# An antibody Fv against an HPt domain-containing protein

The starting design is an antibody Fv that sits on a largely helical, acidic surface of an HPt domain-containing protein from Rhodobacterales.

Target: MIDWTRIRELRDEIGQDDFQEIVDLFLFEVEDTIAELDAVSGNACLLEQKLHFLKGSALNLGFEALSRHCRAGERAAAKGNPEDVDFAQLKDIFMRSRAAFFREVKTQLAA

Starting design: VH: QVQLVQSGAEVKKPGSSVKVSCKASGGSLKHSFFHWVRQAPGQGLEWIGRIAYPSLRANYNQKFKGRATITADKSTSTAYMELSSLRSEDTAVYYCARFSLDFLDLGTYWGQGTLVTVSS VL: QIQLTQSPSSLSASVGDRVTITCSASSSVSRVWWYQQKPGKAPKAWIYYTSNLESGVPSRFSGSGSGTDYTLTISSLQPEDFATYYCQQSLSGRWTFGGGTKVEIK

Every structure and outcome here is computed, and none has been tested experimentally. Numbering is sequential along each chain. Binder residues are marked VH or VL, and unmarked residues are the target's.

VH Phe33 and VH Leu101 cover the hydrophobic Ile14 and Ile22. Around them, VH Lys30, VH Arg50, VH Arg57 and VL Arg31 form salt bridges, while the CDR-L3 backbone hydrogen-bonds to that of Asp12 and Glu13. Each step is made on, and compared with, the best design so far, called the working design.

## The acidic side chains

Step 1. VL Ser90 only grazes Asp12 and Glu13. What does changing VL serine 90 to tyrosine do?

Prediction: Binding is expected to weaken, and the serine stays. No reliable pose emerges, but the ring may be too bulky here.

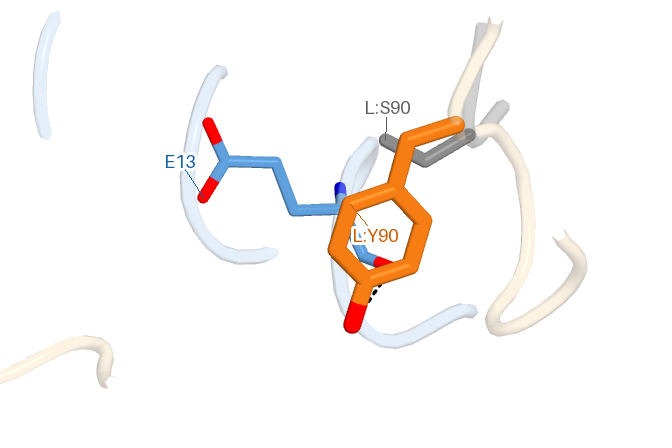
VL serine 90 to tyrosine near Glu13, with the old side chain gray, the new one orange and the target's residues blue. Each close-up shows one of several predicted models, with close polar atoms joined by dashes; a bond that most other predictions lack is treated as absent in the text.

Step 2. VH Asn59 lies at the fringe of Asp17 and Asp18. How does VH asparagine 59 to tryptophan fare?

Prediction: A predicted loss, so it is dropped. The pose is uncertain, leaving no contacts to explain why.

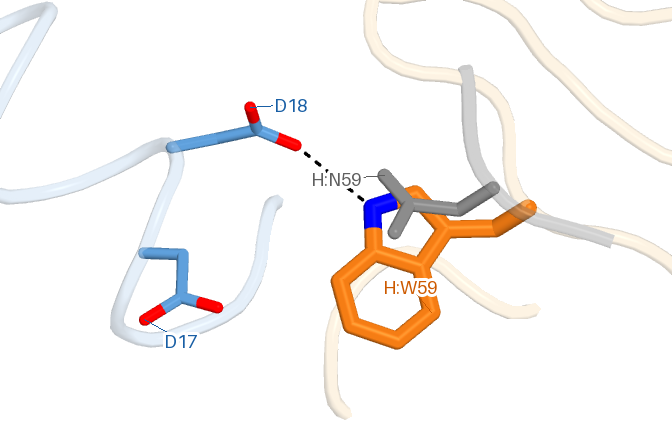
VH asparagine 59 to tryptophan, beside Asp17 and Asp18.

Step 3. VH Lys30 forms a salt bridge with Glu29. What follows from VH lysine 30 to serine?

Prediction: Predicted binding is essentially unchanged, and the lysine remains. Serine merely brushes Leu25, suggesting that the bridge contributes little.

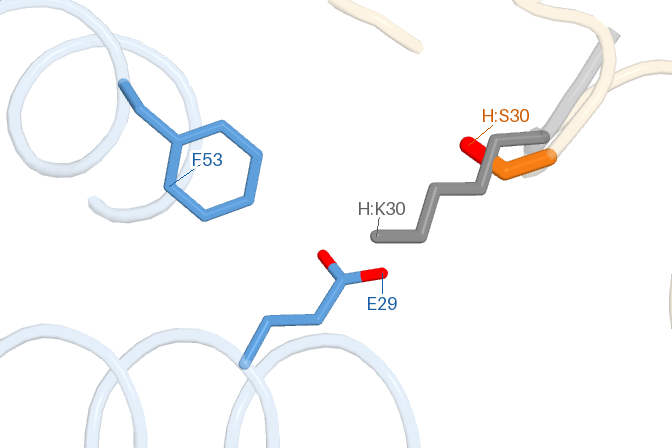
VH lysine 30 to serine, with Glu29 and Phe53.

Step 4. VH Arg57 pairs with Asp18 and Glu21 and hydrogen-bonds to the Asp17 backbone. VL Tyr49 rests against Glu13 and hydrogen-bonds to it. What happens with VH arginine 57 to tyrosine plus VL tyrosine 49 to valine?

Prediction: The modelled interface deteriorates sharply, and neither is kept. There is no dependable pose. Lost polar contacts are a plausible cause, but the two effects cannot be separated.

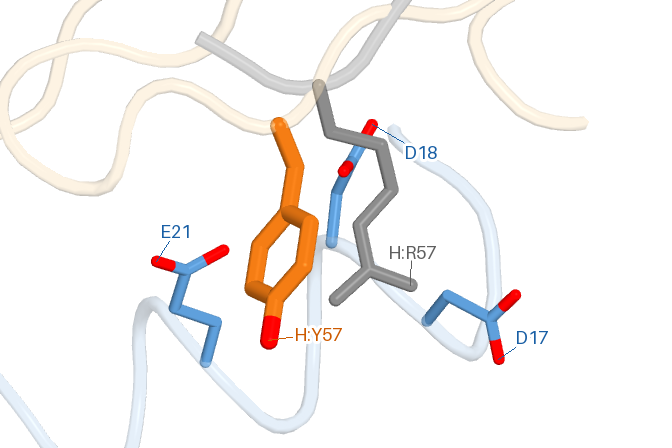
VH arginine 57 to tyrosine, with Asp17, Asp18 and Glu21.

## CDR-L3 and the end of the helix

Step 5. VL Ser92 shares a backbone hydrogen bond with Asp12. What is the effect of VL serine 92 to arginine?

Prediction: It is predicted to impair binding and is set aside. The backbone bond survives, and VH Leu104 meets Gly56, but VH Leu101 leaves Phe26. That lost packing may be the cost.

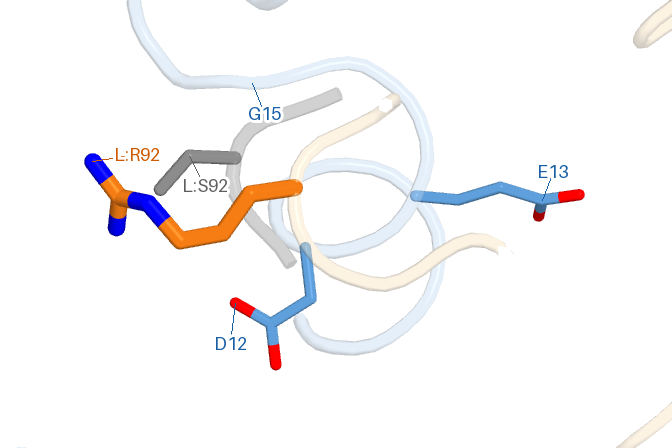
VL serine 92 to arginine, with Asp12, Glu13 and Gly15.

Step 6. VL Leu91 lies against Asp12. What does VL leucine 91 to serine bring?

Prediction: A predicted gain, and VL Ser91 enters the working design. It scarcely reaches Asp12 and Glu13, and packing is lost between VH Pro54 and Leu25 and between VL Tyr49 and Glu13. The contacts do not explain the gain, though a small polar group may leave Asp12 better hydrated than leucine does.

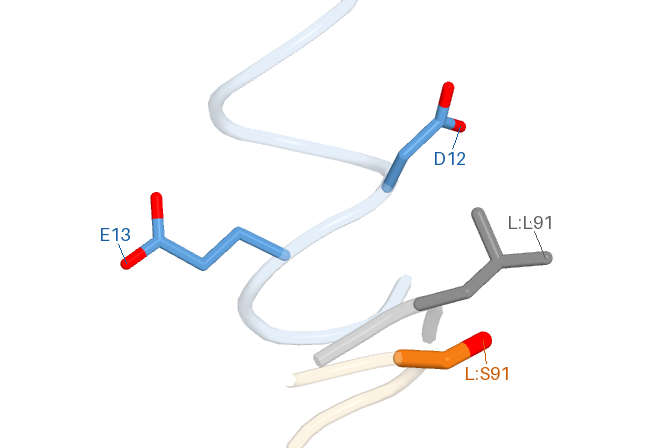
VL leucine 91 to serine, beside Asp12 and Glu13.

Step 7. VL Ser90 now hydrogen-bonds to the Glu13 backbone. How does VL serine 90 to aspartate compare?

Prediction: Predicted binding is greatly reduced, so serine is retained. No pose can be trusted. Together with the tyrosine result, this suggests a tight site suited to a small, neutral hydrogen-bond donor.

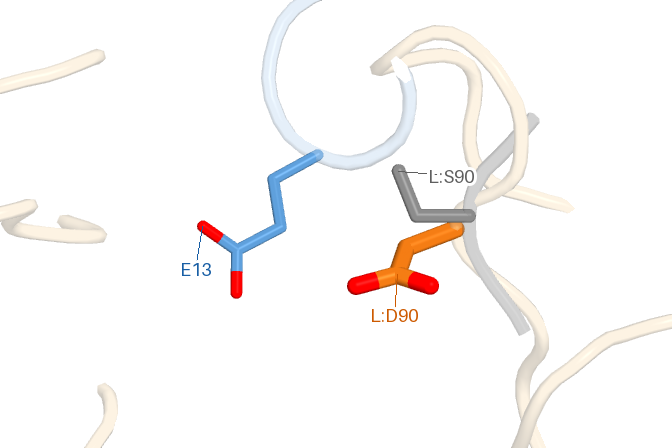
VL serine 90 to aspartate, near Glu13.

## Around Ile14 and Asp18

Step 8. VH Arg50 hydrogen-bonds to the Ile14 backbone and forms a salt bridge with Asp18. What comes of VH arginine 50 to phenylalanine?

Prediction: A large predicted loss, and arginine stays. The placement is unreliable, but a phenyl ring can supply neither polar interaction, which probably matters.

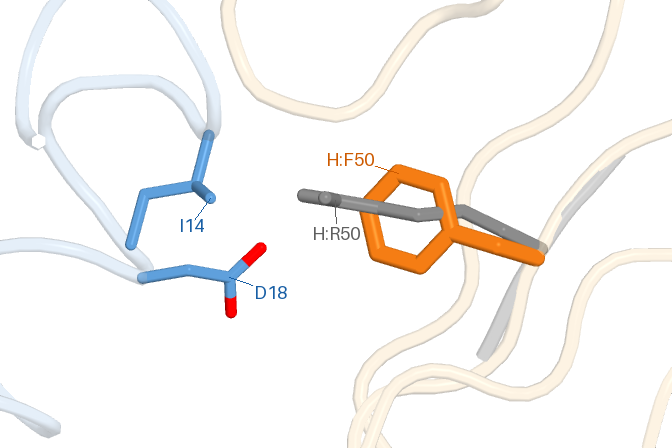
VH arginine 50 to phenylalanine, overlaid on the earlier pose with Ile14 and Asp18.

Step 9. VH Phe33 sits against Ile14, Asp18 and Ile22. What about VH phenylalanine 33 to asparagine?

Prediction: The modelled interface deteriorates severely, and the substitution is discarded. No clear pose results. A small amide is presumably a poor cover for the isoleucines.

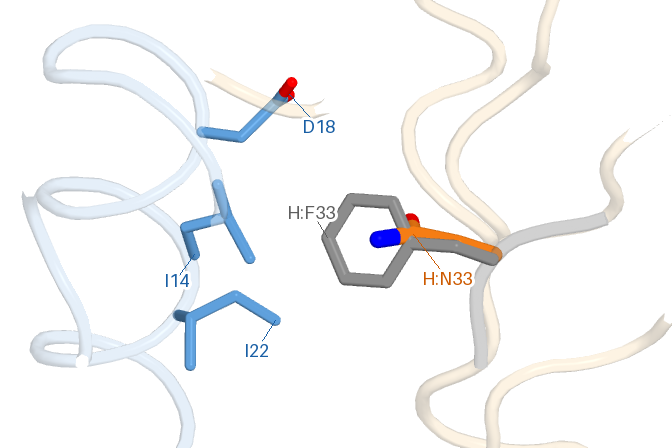
VH phenylalanine 33 to asparagine, overlaid on the earlier pose with Ile14, Asp18 and Ile22.

Step 10. VL Ser92 still makes its backbone bond with Asp12. What does VL serine 92 to aspartate do?

Prediction: The modelled interface improves, and VL Asp92 joins the working design. It keeps that bond and adds one to the Gln16 backbone. VH Ser55 and VH Asn59 gain hydrogen bonds to Asp18 and Asp17 respectively, although some contacts go, including the bridge from VL Arg31 to Glu13. Aspartate can accept a bond from a backbone NH, as arginine's side chain cannot, which may explain why an acid suits this spot on an acidic target.

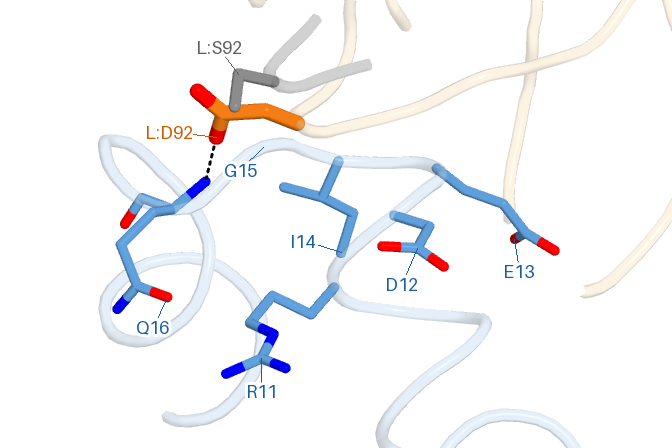
VL serine 92 to aspartate, with the stretch from Arg11 to Gln16.

Step 11. VL Gly93 also bonds to Asp12, backbone to backbone. How does VL glycine 93 to asparagine fare?

Prediction: It is predicted to impair binding greatly, so glycine remains. Asparagine touches Ile14 and bonds to Asp18, and the backbone bond moves to Glu13. Meanwhile VH Arg50 loses its bond to Ile14, and VH Ser55 its bond to Asp18. The new contacts seem to displace more useful ones.

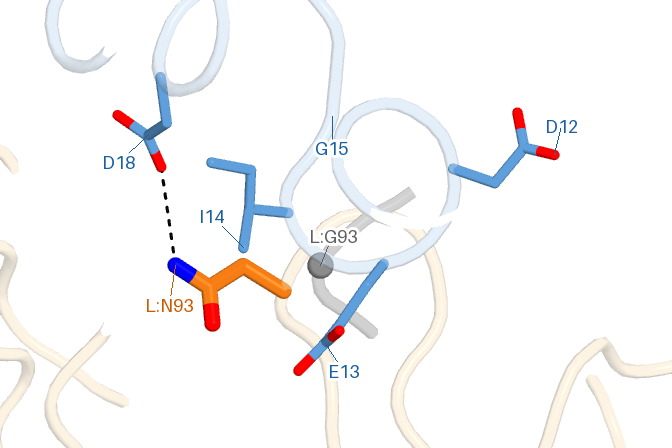
VL glycine 93 to asparagine, with Asp12 through Gly15 and Asp18.

Step 12. VH Phe33 covers Ile14 and Ile22, and VL Ser90 now bonds to the Asp12 backbone. What follows from VH phenylalanine 33 to aspartate with VL serine 90 to glycine?

Prediction: Predicted binding falls steeply, and both are dropped. Without a credible pose, the cause could be a charge against hydrophobic residues, the missing hydroxyl, or both.

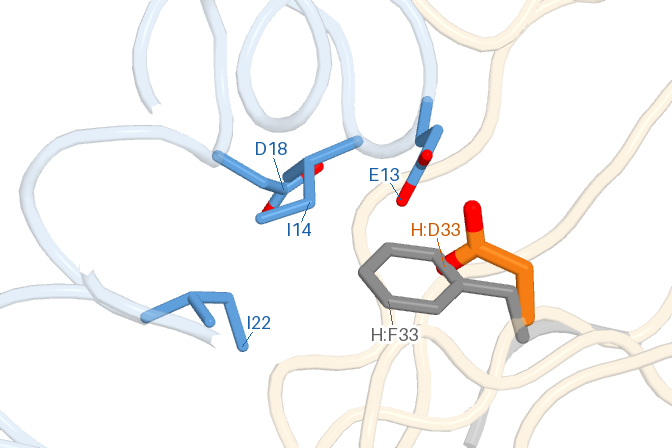
VH phenylalanine 33 to aspartate, overlaid on the earlier pose with Glu13, Ile14, Asp18 and Ile22.

## The stretch from Glu9 to Asp18

Step 13. VL Arg31 lies along Glu9 in a salt bridge, and VL Trp33 leans on Glu13. What results from VL arginine 31 to glutamine with VL tryptophan 33 to tyrosine?

Prediction: A predicted loss, leaving the working design as it is. VL Gln31 hydrogen-bonds to Glu9, and VL Tyr33 to Glu13. These bonds may not repay the lost charge pairing and packing, though neither substitution is tested alone.

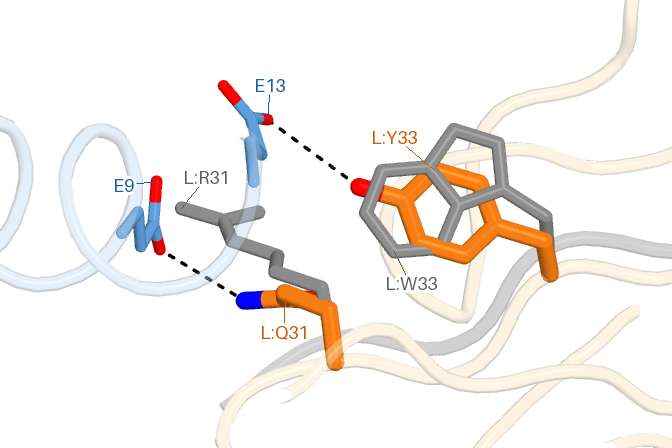
VL arginine 31 to glutamine and VL tryptophan 33 to tyrosine, with Glu9 and Glu13.

Step 14. VL Ser91 makes only glancing contact with Asp12. What is the effect of VL serine 91 to aspartate?

Prediction: Predicted binding is much reduced, and serine is kept. The new carboxylate sits close to Asp12, so repulsion is the likely cause.

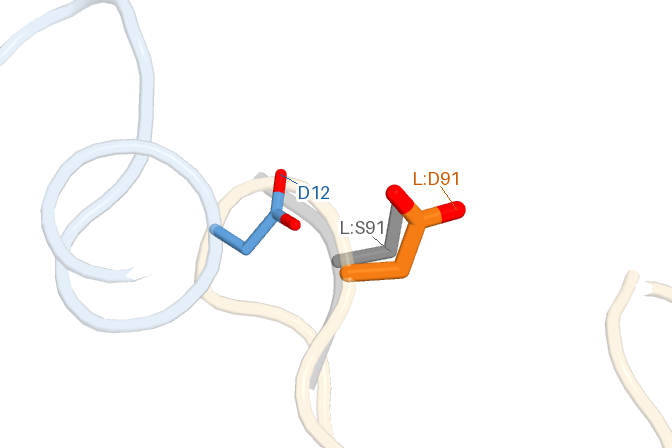
VL serine 91 to aspartate, beside Asp12.

Step 15. VH Arg50 still holds Asp18 and the Ile14 backbone. What happens with VH arginine 50 to isoleucine?

Prediction: The predicted loss is large, so arginine stays. Isoleucine just grazes Glu13 and the binder shifts, with VH His31 trading Phe26 and Glu29 for Glu21 and Ile22. As with phenylalanine, a hydrophobic side chain apparently cannot replace this polar anchor.

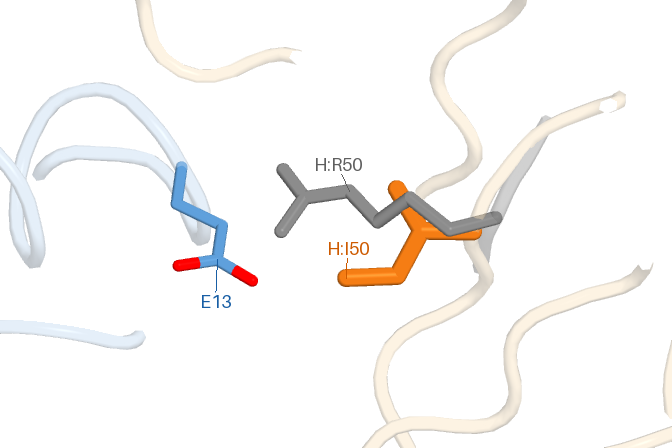
VH arginine 50 to isoleucine near Glu13, with the old binder overlaid on the new pose.

## The VH loops and the neighbouring helices

Step 16. VH Pro54 contacts Ile22, and VH Phe103 rests on His52 and Gly56. How do VH proline 54 to isoleucine and VH phenylalanine 103 to proline fare together?

Prediction: The modelled interface improves greatly, and both enter the working design. VH Ile54 meets Leu25, while VH Pro103 fits against Phe53, Gly56 and Ser57. VH Lys30 gains packing with Leu25, VH Phe33 with Asp18 and VH Leu104 with Phe53, though VH Leu101 leaves Ile14. A closer hydrophobic fit is the likely reason, with the credit belonging to the pair.

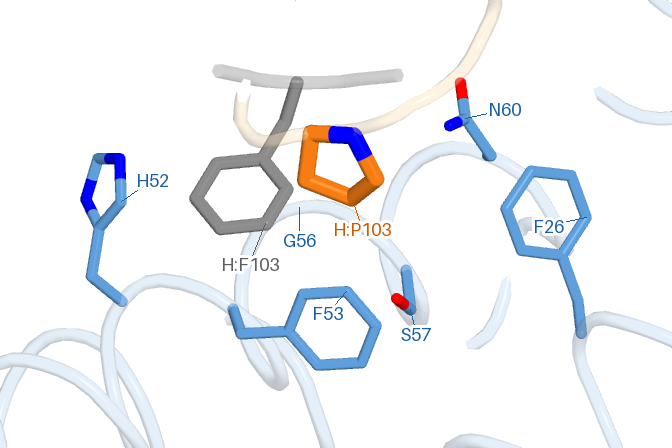
VH phenylalanine 103 to proline, with Phe26, His52, Phe53, Gly56, Ser57 and Asn60.

Step 17. VH Leu104 now touches Phe53. What does VH leucine 104 to tryptophan do?

Prediction: Computed binding stays about level, and leucine is retained. Tryptophan lies against Gln49 and His52 instead, and the VH Pro103 backbone bonds to His52, apparently an even exchange.

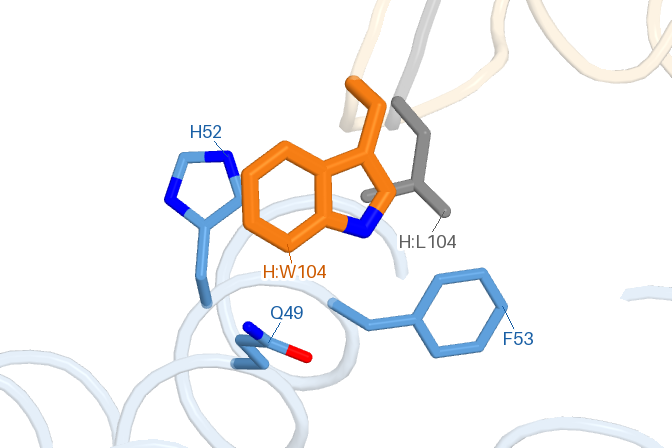
VH leucine 104 to tryptophan, with Gln49, His52 and Phe53.

Step 18. VH Leu101 contacts Leu10 and Phe26, and its backbone bonds to Asn60. What about VH leucine 101 to valine?

Prediction: Predicted binding is about the same, so leucine stays. Valine makes the same contacts, suggesting that a shorter aliphatic side chain suffices.

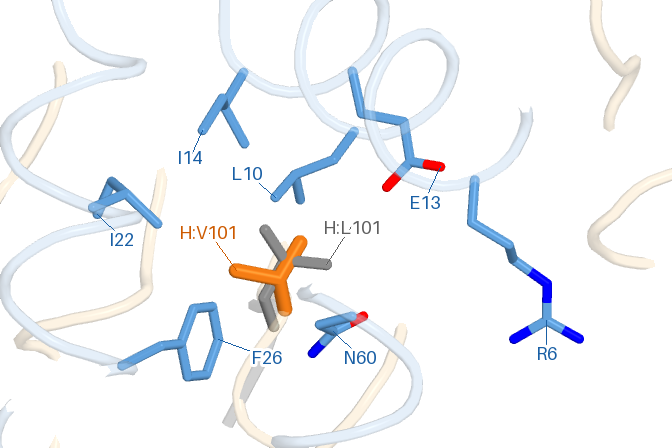
VH leucine 101 to valine, with surrounding residues including Leu10, Phe26 and Asn60.

## The whole interface

The best design carries VL Ser91, VL Asp92, VH Ile54 and VH Pro103. Its predicted binding is far better than that of the start, and its interface is modelled with confidence.

Final design: VH: QVQLVQSGAEVKKPGSSVKVSCKASGGSLKHSFFHWVRQAPGQGLEWIGRIAYISLRANYNQKFKGRATITADKSTSTAYMELSSLRSEDTAVYYCARFSLDPLDLGTYWGQGTLVTVSS VL: QIQLTQSPSSLSASVGDRVTITCSASSSVSRVWWYQQKPGKAPKAWIYYTSNLESGVPSRFSGSGSGTDYTLTISSLQPEDFATYYCQQSSDGRWTFGGGTKVEIK

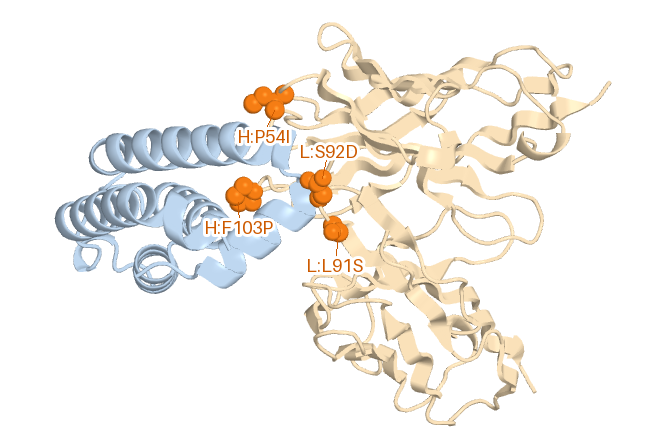
The final complex, with the target pale blue, the binder pale orange and side chains that differ from the start as orange spheres.

The predictions favor a core of aromatic VH Phe33 over Ile14 and Ile22, next to VH Arg50 holding Asp18 and the Ile14 backbone. Small polar replacements for the first and hydrophobic ones for the second are best avoided. VH Arg57, VL Tyr49, VL Arg31 and VL Trp33 also look worth keeping, though they are only tested in pairs.

In CDR-L3, the predictions prefer small, neutral residues: serine at VL 90 and 91, and glycine at VL 93. Aspartate is favored at VL 92, where it reaches the Gln16 backbone and where arginine is a predicted loss, but it is strongly disfavored at VL 90 and 91. Tryptophan at VH 59 is also one to avoid.

Toward Leu25 and Phe53, nonpolar VH Ile54 and VH Pro103 are favored together, while VH 30, 101 and 104 tolerate the alternatives tried. Overall, the predictions favor a close hydrophobic fit bordered by charges that each have a suitable partner, rather than positive charge added wherever the target is acidic.